Recognition of a bacterial core-binding domain by an antibody Fv

The target, a bacterial core-binding (CB) domain-containing protein: MNNEQQQRSDYLYEQHVTHLTLQGKRPATIDGYSRALRRITHHLDKSPDTLTTDDLKRYFAQLIKTHSWSTVRIVRIVRNGLQFFFKHVLQRGWER

The starting heavy (HC) and light (LC) variable domains: VH: EVTLKESGPALVKPTQTLTLTCTFSGFSLTSVYFEAGWIRQPPGKALEWLANIMFKDYTLYNPSLKNRLTISKDTSKNQVVLTMTNMDPVDTATYYCARETYFGFDVWGQGTMVTVSS VL: DIQMTQSPSSLSASVGDRVTITCLASEDIFNYLAWYQQKPGKAPKLLIYAADKLESGVPSRFSGSGSGTDYTLTISSLQPEDFATYYCQQDVYRPLTFGGGTKVEIK

Modelled complex:
């Protein structure tokens, strides 16, 4: 990302954490949902407001390569964290 | 350049409370990406994570030590503080503060050795 | 809690040797694994993050690989400054947990 894209990403991340806080989420949820956003942003090297449905499908496909209890748990955390971000920070619908 | 330095007592008696301070230079604790933690290492043994604190003062603790640990920050002094109650000789270790990134601890303090003995 | 099992616990090697160190997680950690180097009396130093990403300033002879539960640190040609203890760490679930360490010694 360039400097402008990084500044936008930083702003959106701060908004994500702020919305989690204002909704009274527990610290473990805030940690999990915050890390979900940071990690997908780093993995795709793009501001999270520019994520497409195809980007999300590819990212989750990489997470689902193994079928274990850990896979179910991490996929749920990541899905719920990104759904929260899209709904409350971007005010967009979530597509599965 | 970002540096971290631990300070606190080298010797603590059993049952006393340990207070350790980590001073950051070259990085502001008001950053939206701020996260830091404490890790300890008993002599000759593996590393053990103790606690993290995030930029909104959210704290996460190792559950095995949860009732004994308090982590806080003072942004005006650029410091992170760890308090650990009811110290015991088994808590003898080197205590490190470190900055957490998305993927691990990228900057560490030099560590401070704390001995718990009568 | 996720248990991280490193093997071997120690090894002896000569300068120029290829060294591999294994880290096994008790559950899938989705490549959120870090490798640290620690020399006696010094703090750990981050070498590898996200399983295979080289930290800035770390020599290219260090590499990480693996997925799922099985991860490996490789030193392609061991140098005198590489004799140290190496730790893996998972960064997926709290509490954060470290492997028991692998001591690399001079043969």
């Amino acid at each position: 990302m360039n400097n402008e894209q990084q500044q936008r990403s930083d702003y959106l991340y701060e908004q994500h954490v702020t919305h989690l806080t204002l909704q009274g989420k527990r610290p473990a949820t805030i940690d999990g949902y915050s890390r979900a956003l940071r990690r997908i942003t780093h993995h795709l090297d793009k501001s999270p407001d520019t994520l497409t449905t195809d980007d999300l499908k590819r990212y989750f496909a990489q997470l689902i390569k193994t079928h274990s209890w850990s896979t179910v748990r991490i996929v749920r955390i990541v899905r719920n964290g990104l759904q929260f971000f899209f709904k409350h920070v971007l005010q967009r619908g979530w597509e599965r | 350049e970002v540096t971290l330095k631990e300070s606190g007592p080298a010797l603590v008696k059993p049952t006393q409370t340990l207070t350790l301070t980590c001073t950051f230079s070259g990085f502001s604790l008001t950053s939206v990406y701020f996260e830091a933690g404490w890790i300890r290492q008993p002599p000759g043994k593996a590393l053990e994570w103790l606690a993290n604190i995030m930029f909104k003062d959210y704290t996460l603790y190792n559950p095995s030590l949860k009732n004994r640990l308090t982590i806080s920050k003072d942004t005006s002094k650029n410091q992170v503080v760890l308090t650990m109650t009811n110290m015991d000789p088994v808590d003898t270790a080197t205590y490190y503060c470190a900055r957490e990134t998305y993927f691990g601890f990228d900057v560490w303090g030099q560590g401070t050795m704390v001995t718990v003995s009568s | 809690d996720i248990q991280m099992t490193q093997s071997p616990s120690s090894l002896s090697a000569s300068v120029g040797d290829r060294v591999t160190i294994t880290c096994l997680a008790s559950e899938d950690i989705f490549n959120y694994l870090a490798w640290y180097q620690q020399k006696p009396g010094k703090a750990p130093k981050l070498l590898i993050y996200a399983a295979d990403k080289l930290e800035s300033g770390v020599p290219s002879r260090f590499s990480g690989s693996g997925s799922g539960t099985d991860y490996t640190l490789t030193i392609s040609s061991l140098q005198p400054e590489d004799f140290a203890t190496y730790y893996c760490q998972q960064d997926v679930y709290r509490p954060l947990t470290f492997g028991g360490g692998t001591k690399v010694e001079i043969k």

The site is mostly helical. The HC meets target residues from Asp10 to His42, the LC reaches Tyr59 and the stretch from Thr66 to Ile74, and both approach Asp31, Arg35 and Arg39. Binder residues carry the label HC or LC, and unlabelled residues belong to the target. Numbering is sequential along each chain and follows no antibody scheme. All structures and outcomes here are model predictions, untested by experiment.

1. HC V32W, LC D28R and LC Y49N are made together. HC Val32 rests against Tyr13 and Glu14, LC Asp28 hydrogen-bonds to Thr66 and Ser70, and framework LC Tyr49 grazes His42. The prediction is that binding weakens greatly, so the starting design stays. No reliable pose emerges, although crowding by tryptophan and the charge reversal are both plausible causes.

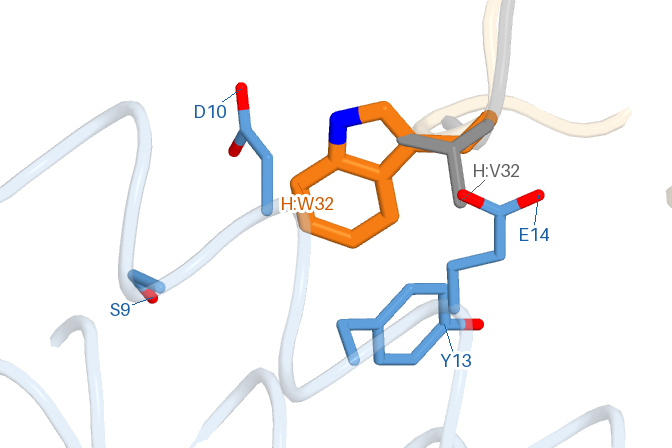
HC V32W laid onto the earlier pose near Asp10, Tyr13 and Glu14, with the old side chain gray, the new one orange and target residues blue. Dashes in these pictures mark polar contacts in a single prediction; only those that persist from model to model count as bonds in the text.

2. This variant combines LC D28N, Y93F and R94K. LC Asp28 bonds to Thr66 and Ser70, LC Tyr93 to the backbone of Ser70 and Ile74, and LC Arg94 forms a salt bridge with Asp31. The variant is expected to bind about as well as the starting design and is not kept. The replacements preserve most contacts. LC Phe93 loses the hydrogen bonds but still lies against Arg73 and Ile74, suggesting that the ring matters more than its hydroxyl.

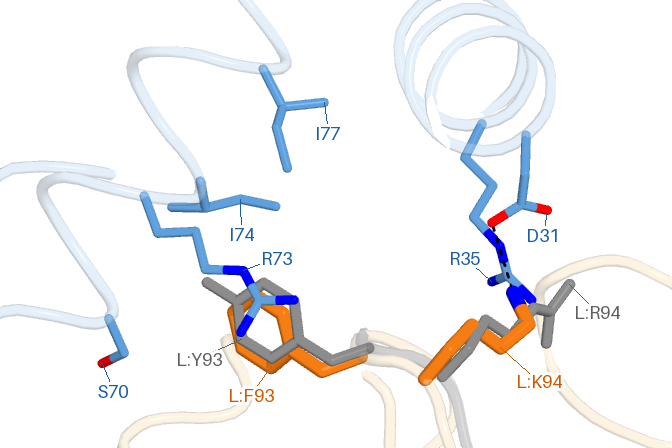
LC Y93F and R94K with Asp31, Arg35, Ser70, Arg73 and Ile74.

3. HC E35W, N52Y and F103S alter all three heavy-chain loops. HC Glu35 pairs with Arg35, HC Asn52 brushes the same arginine, and HC Phe103 leans on Arg39 and His42. In the model this looks like a worse binder than the best design so far. Its pose is uncertain, but losing an acid and an aromatic ring beside the target's arginines may contribute.

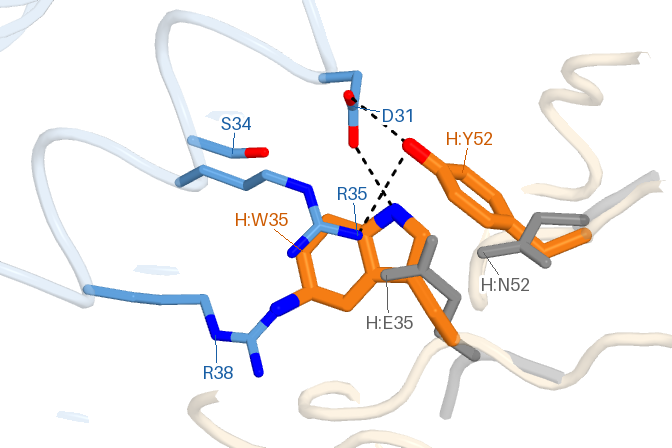
HC E35W and N52Y near Asp31, Ser34, Arg35 and Arg38.

4. LC R94N alone replaces the CDR-L3 arginine that pairs with Asp31 while lying near the like charge of Arg35. The predicted affinity falls far below that of the best design so far. The variant cannot be placed with confidence. Asparagine may be too short and polar for this position, though this change does not separate length from charge.

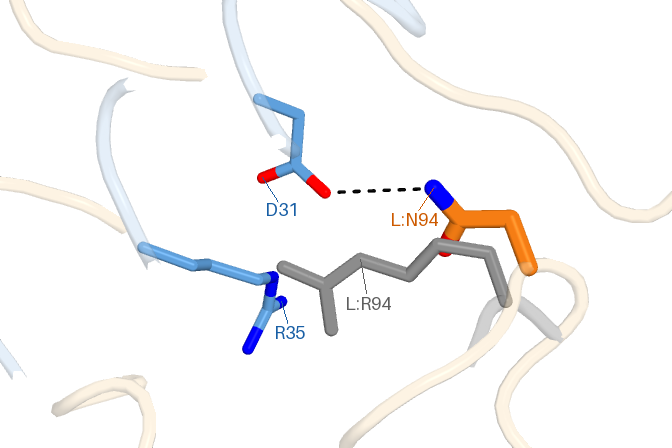
LC R94N beside Asp31 and Arg35.

5. HC Y102D joins LC E27Q and Y32K. HC Tyr102 contacts Arg38 and Arg39, LC Glu27 engages Ser70 and Arg73, and LC Tyr32 lies against Arg39 while bonding to Tyr59. Following these changes, the target is expected to be bound far less well than by the best design so far. No dependable pose is found. Removing two rings and placing lysine near Arg39 could each be costly.

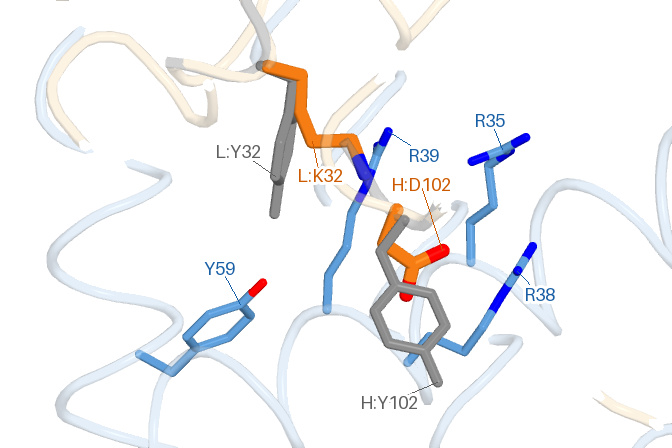
HC Y102D and LC Y32K laid onto the earlier pose, with Arg35, Arg38, Arg39 and Tyr59.

6. HC Y58N changes a CDR-H2 tyrosine that hydrogen-bonds to Thr21 and rests on Thr21 and Ile30. The prediction is that binding strengthens greatly, and this becomes the best design so far. HC Asn58 bonds to the backbone of Pro27 and touches Pro27 and Ile30. Elsewhere, HC Met54 gains contact with Val17, while LC Asp28 loses its bond to Thr66. The smaller side chain probably lets the loop settle more snugly.

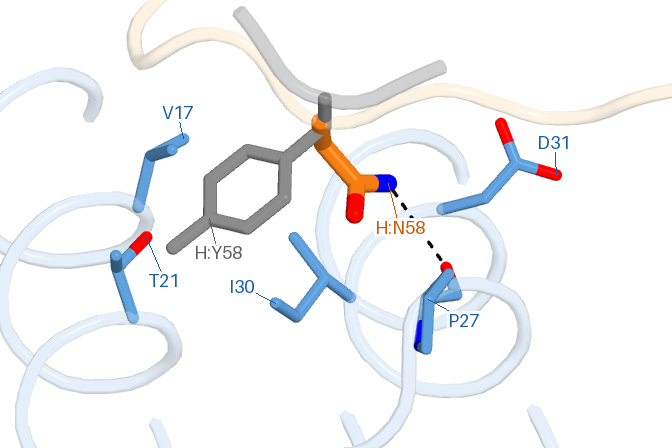
HC Y58N among Val17, Thr21, Pro27 and Ile30.

7. HC E100W accompanies LC Y49S and D91Q. HC Glu100 and LC Tyr49 now make no lasting target contact, whereas LC Asp91 forms salt bridges with Arg35 and Arg39. The variant is predicted to be far less able to bind than the best design so far. Its pose is unresolved. Neutralizing LC Asp91 is a likely cause, but the other changes cannot be excluded.

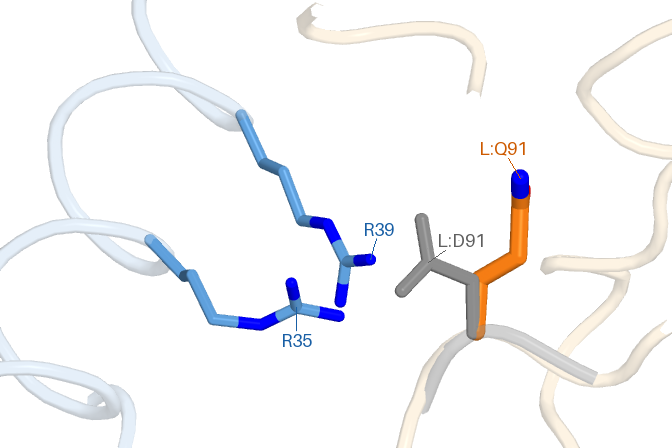
LC D91Q laid onto the earlier pose beside Arg35 and Arg39.

8. LC Y32D and R94Q replace the tyrosine that touches Arg39 and Tyr59 and the arginine that meets Asp31 and Arg35. As modelled, this looks like a much worse binder than the best design so far. LC Asp32 pairs with Arg39, but LC Asp91 loses its own salt bridge there, and LC Gln94 only hydrogen-bonds to Asp31. The new acid may merely compete for an existing partner while both positions give up packing.

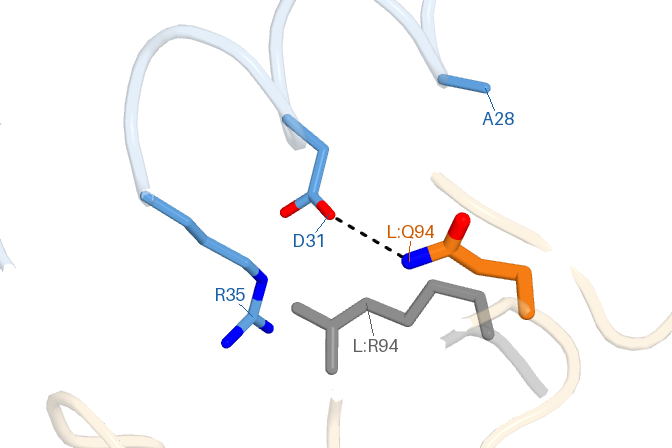
LC R94Q with Ala28, Asp31 and Arg35.

9. HC Y102W is paired with LC D28N. HC Tyr102, in CDR-H3, bonds to Tyr13 and Arg39 and lies along Arg35 and Arg38, while LC Asp28 makes a backbone hydrogen bond with Ser70. Computed affinity roughly equals that of the best design so far, which stays. LC Asn28 regains the bond to Thr66. HC Trp102 reaches His42 as HC Phe103 leaves it, so the larger ring seems mainly to redistribute contacts.

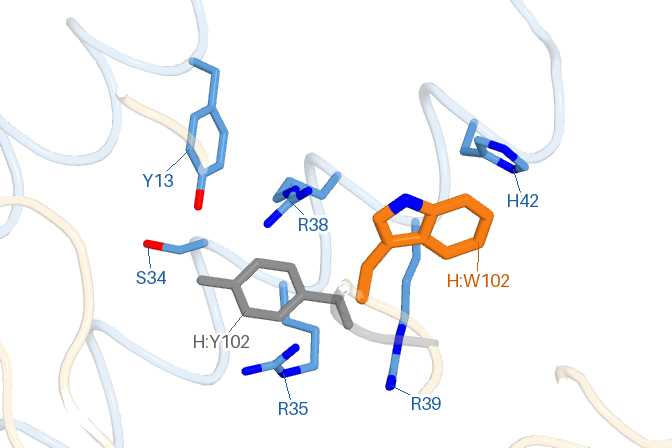
HC Y102W with Tyr13, Arg35, Arg38, Arg39 and His42.

10. LC R94M and L96I both lie in CDR-L3. LC Arg94 pairs with Asp31 and presses against Arg35, while LC Leu96 has no stable contact. Following these changes, the target is predicted to be bound better, and both are carried forward. LC Met94 and LC Ile96 only skim the target, but HC Tyr102 gains contact with Ser34 and LC Tyr93 with Ile77. Methionine may retain useful length without repelling Arg35, although either change could account for the gain.

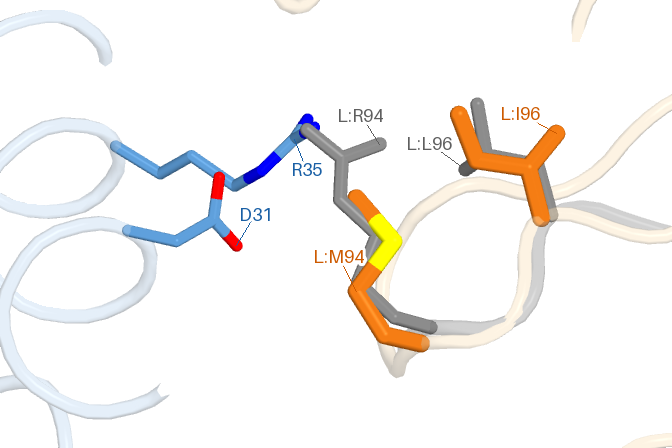
LC R94M and L96I near Asp31 and Arg35.

11. HC F55W and L60G come with LC Y32F. HC Phe55 covers Glu14 and Val17, HC Leu60 touches Pro27 and Asp31, and LC Tyr32 contacts Arg39 and Tyr59. The expectation is much weaker binding than with the best design so far. Without a trustworthy pose, contacts cannot show whether added bulk, lost packing or the missing hydroxyl is responsible.

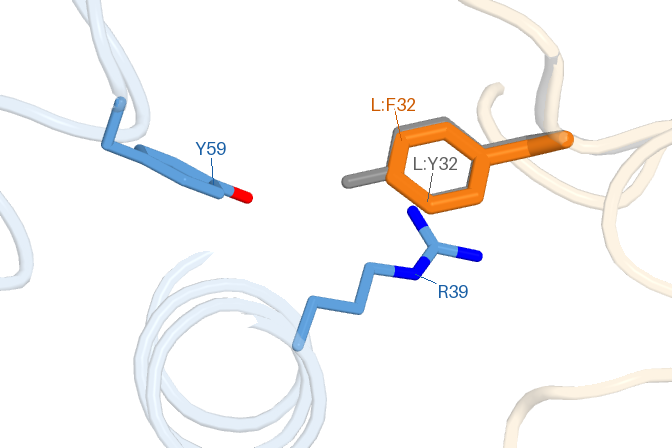
LC Y32F laid onto the earlier pose beside Arg39 and Tyr59.

12. HC Y102L is combined with LC Y93F and M94R. HC Tyr102 contacts Ser34, Arg35, Arg38 and Arg39. LC Tyr93 bonds to the backbone of Ser70 and Ile74, and LC Met94 grazes Asp31 and Arg35. The variant is predicted to be better able to bind and becomes the best design so far. HC Leu102 fits against Arg38, Arg39 and His42, LC Phe93 keeps the ring's packing, and LC Arg94 recovers the Asp31 salt bridge. Together these may outweigh the lost polar contacts, including the bond from LC Tyr32 to Tyr59.

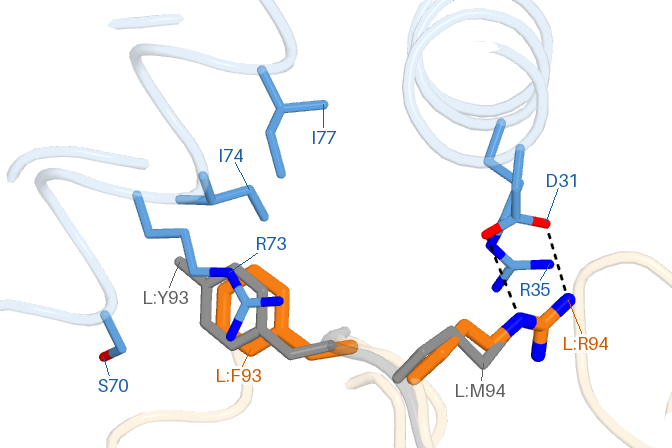
LC Y93F and M94R with Asp31, Arg35, Ser70, Arg73, Ile74 and Ile77.

13. HC L60G removes a CDR-H2 side chain that touches Pro27, Ala28 and Asp31. In the model this looks like neither a better nor a worse binder, and leucine is retained. Glycine makes no steady contact. HC Glu35 and HC Glu100 gain salt bridges to Arg38 and Arg35 respectively, perhaps in compensation, while LC Asp91 loses its bridge to Arg35. The result points toward the other changes as the cause in variant 11, although the backgrounds differ.

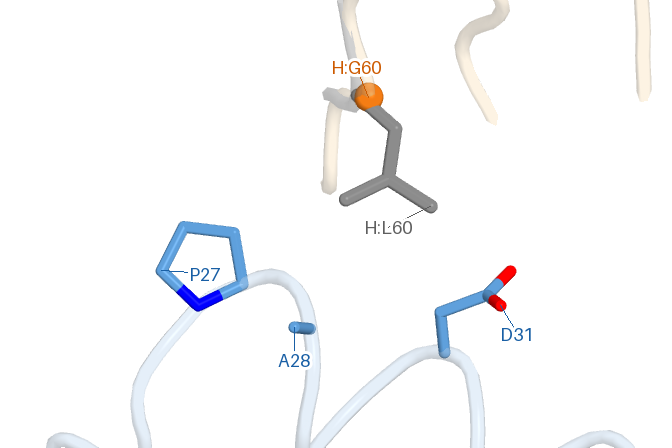
HC L60G beside Pro27, Ala28 and Asp31.

14. HC L102I moves the branch point of the side chain lying on Arg38, Arg39 and His42. Predicted affinity about matches that of the best design so far, and the change is not kept. Isoleucine loses contact with Arg39, while HC Glu35 and HC Glu100 gain salt bridges. Either aliphatic shape appears acceptable.

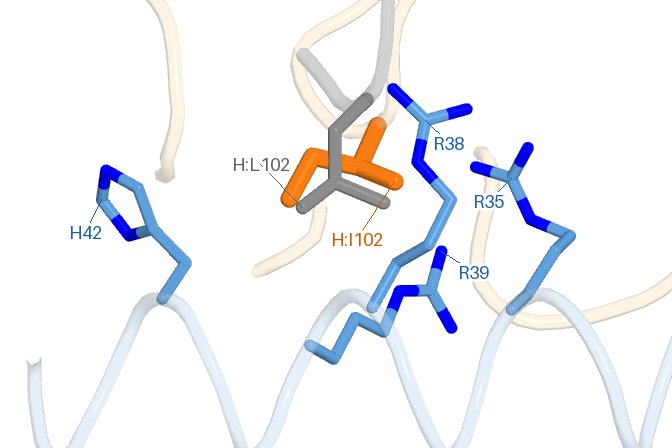
HC L102I with Arg35, Arg38, Arg39 and His42.

15. HC V32I adds a carbon to the CDR-H1 valine resting on Tyr13 and Glu14. Following this change, the target is expected to be bound about as well as by the best design so far, so valine stays. Isoleucine keeps both contacts and also reaches Asp10, which apparently adds little.

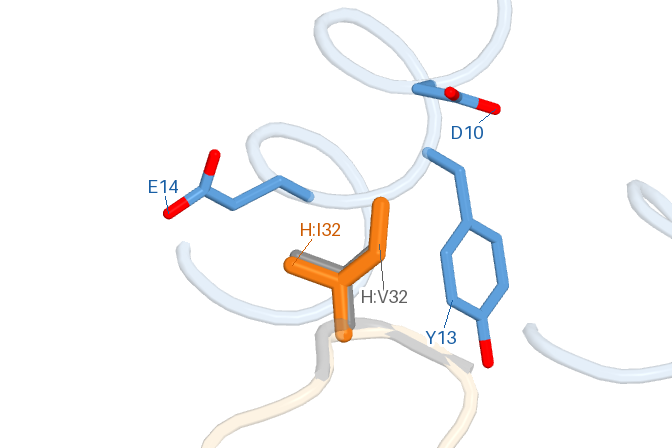
HC V32I against Asp10, Tyr13 and Glu14.

16. LC V92Q replaces a CDR-L3 valine in slight contact with Arg39 and Ile74. The prediction is that binding weakens relative to the best design so far. Glutamine hydrogen-bonds to Arg39 and touches Ile74, but LC Phe93 loses contact with Ile77 and HC Leu60 with Ala28. The new bond may not repay the disturbed packing and the cost of stripping water from an amide.

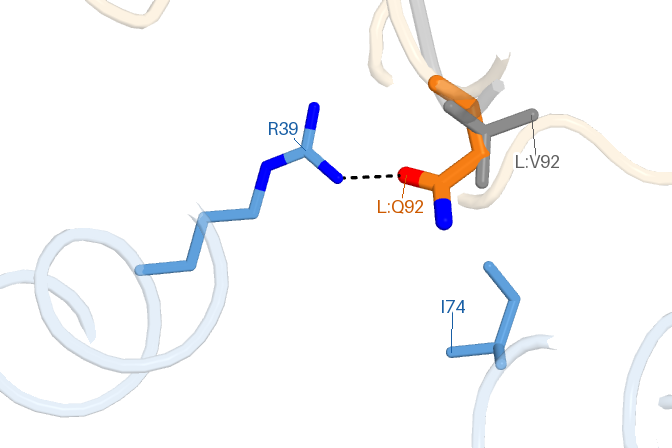
LC V92Q with Arg39 and Ile74.

The best design overall is variant 12, which carries HC Y58N and Y102L with LC Y93F and L96I. It has a confidently modelled interface and is predicted to bind far better than the starting design.

Its sequence: VH: EVTLKESGPALVKPTQTLTLTCTFSGFSLTSVYFEAGWIRQPPGKALEWLANIMFKDNTLYNPSLKNRLTISKDTSKNQVVLTMTNMDPVDTATYYCARETLFGFDVWGQGTMVTVSS VL: DIQMTQSPSSLSASVGDRVTITCLASEDIFNYLAWYQQKPGKAPKLLIYAADKLESGVPSRFSGSGSGTDYTLTISSLQPEDFATYYCQQDVFRPITFGGGTKVEIK

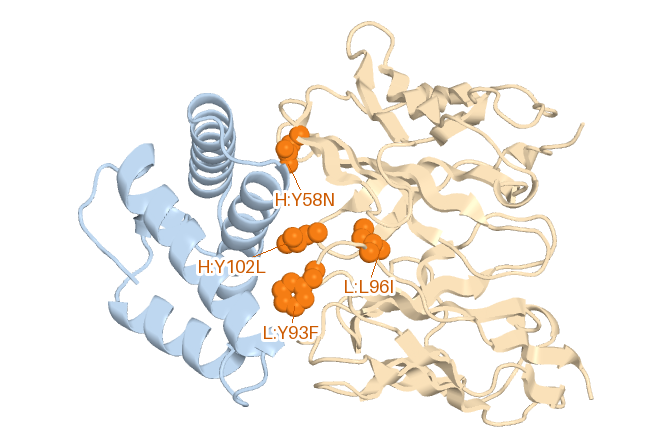
The final complex, with the target pale blue, the binder pale orange and the side chains that differ from the start as orange spheres.

The predictions favor a binder that meets Arg35, Arg38 and Arg39 with both charge and packing. LC Asp91 supplies an acid, while HC Tyr33, LC Tyr32 and leucine or isoleucine at HC 102 lie against the arginines. On one flank, HC Val32 and HC Phe55 cover Tyr13, Glu14 and Val17, and a small asparagine at HC 58, the only gain traced to a single change, bonds to the Pro27 backbone. On the other, LC Phe30 and an aromatic ring at LC 93, with no need for a hydroxyl, cover Ser70 and Ile74. LC 94 appears to suit a long side chain such as arginine, lysine or methionine.

The predictions disfavor asparagine at LC 94 and glutamine at LC 92. Less certainly, because the changes come in groups, they also argue against glutamine at LC 94, a charged residue at LC 32, tryptophan at HC 32 or HC 55, and removal of the acids that face the target's arginines.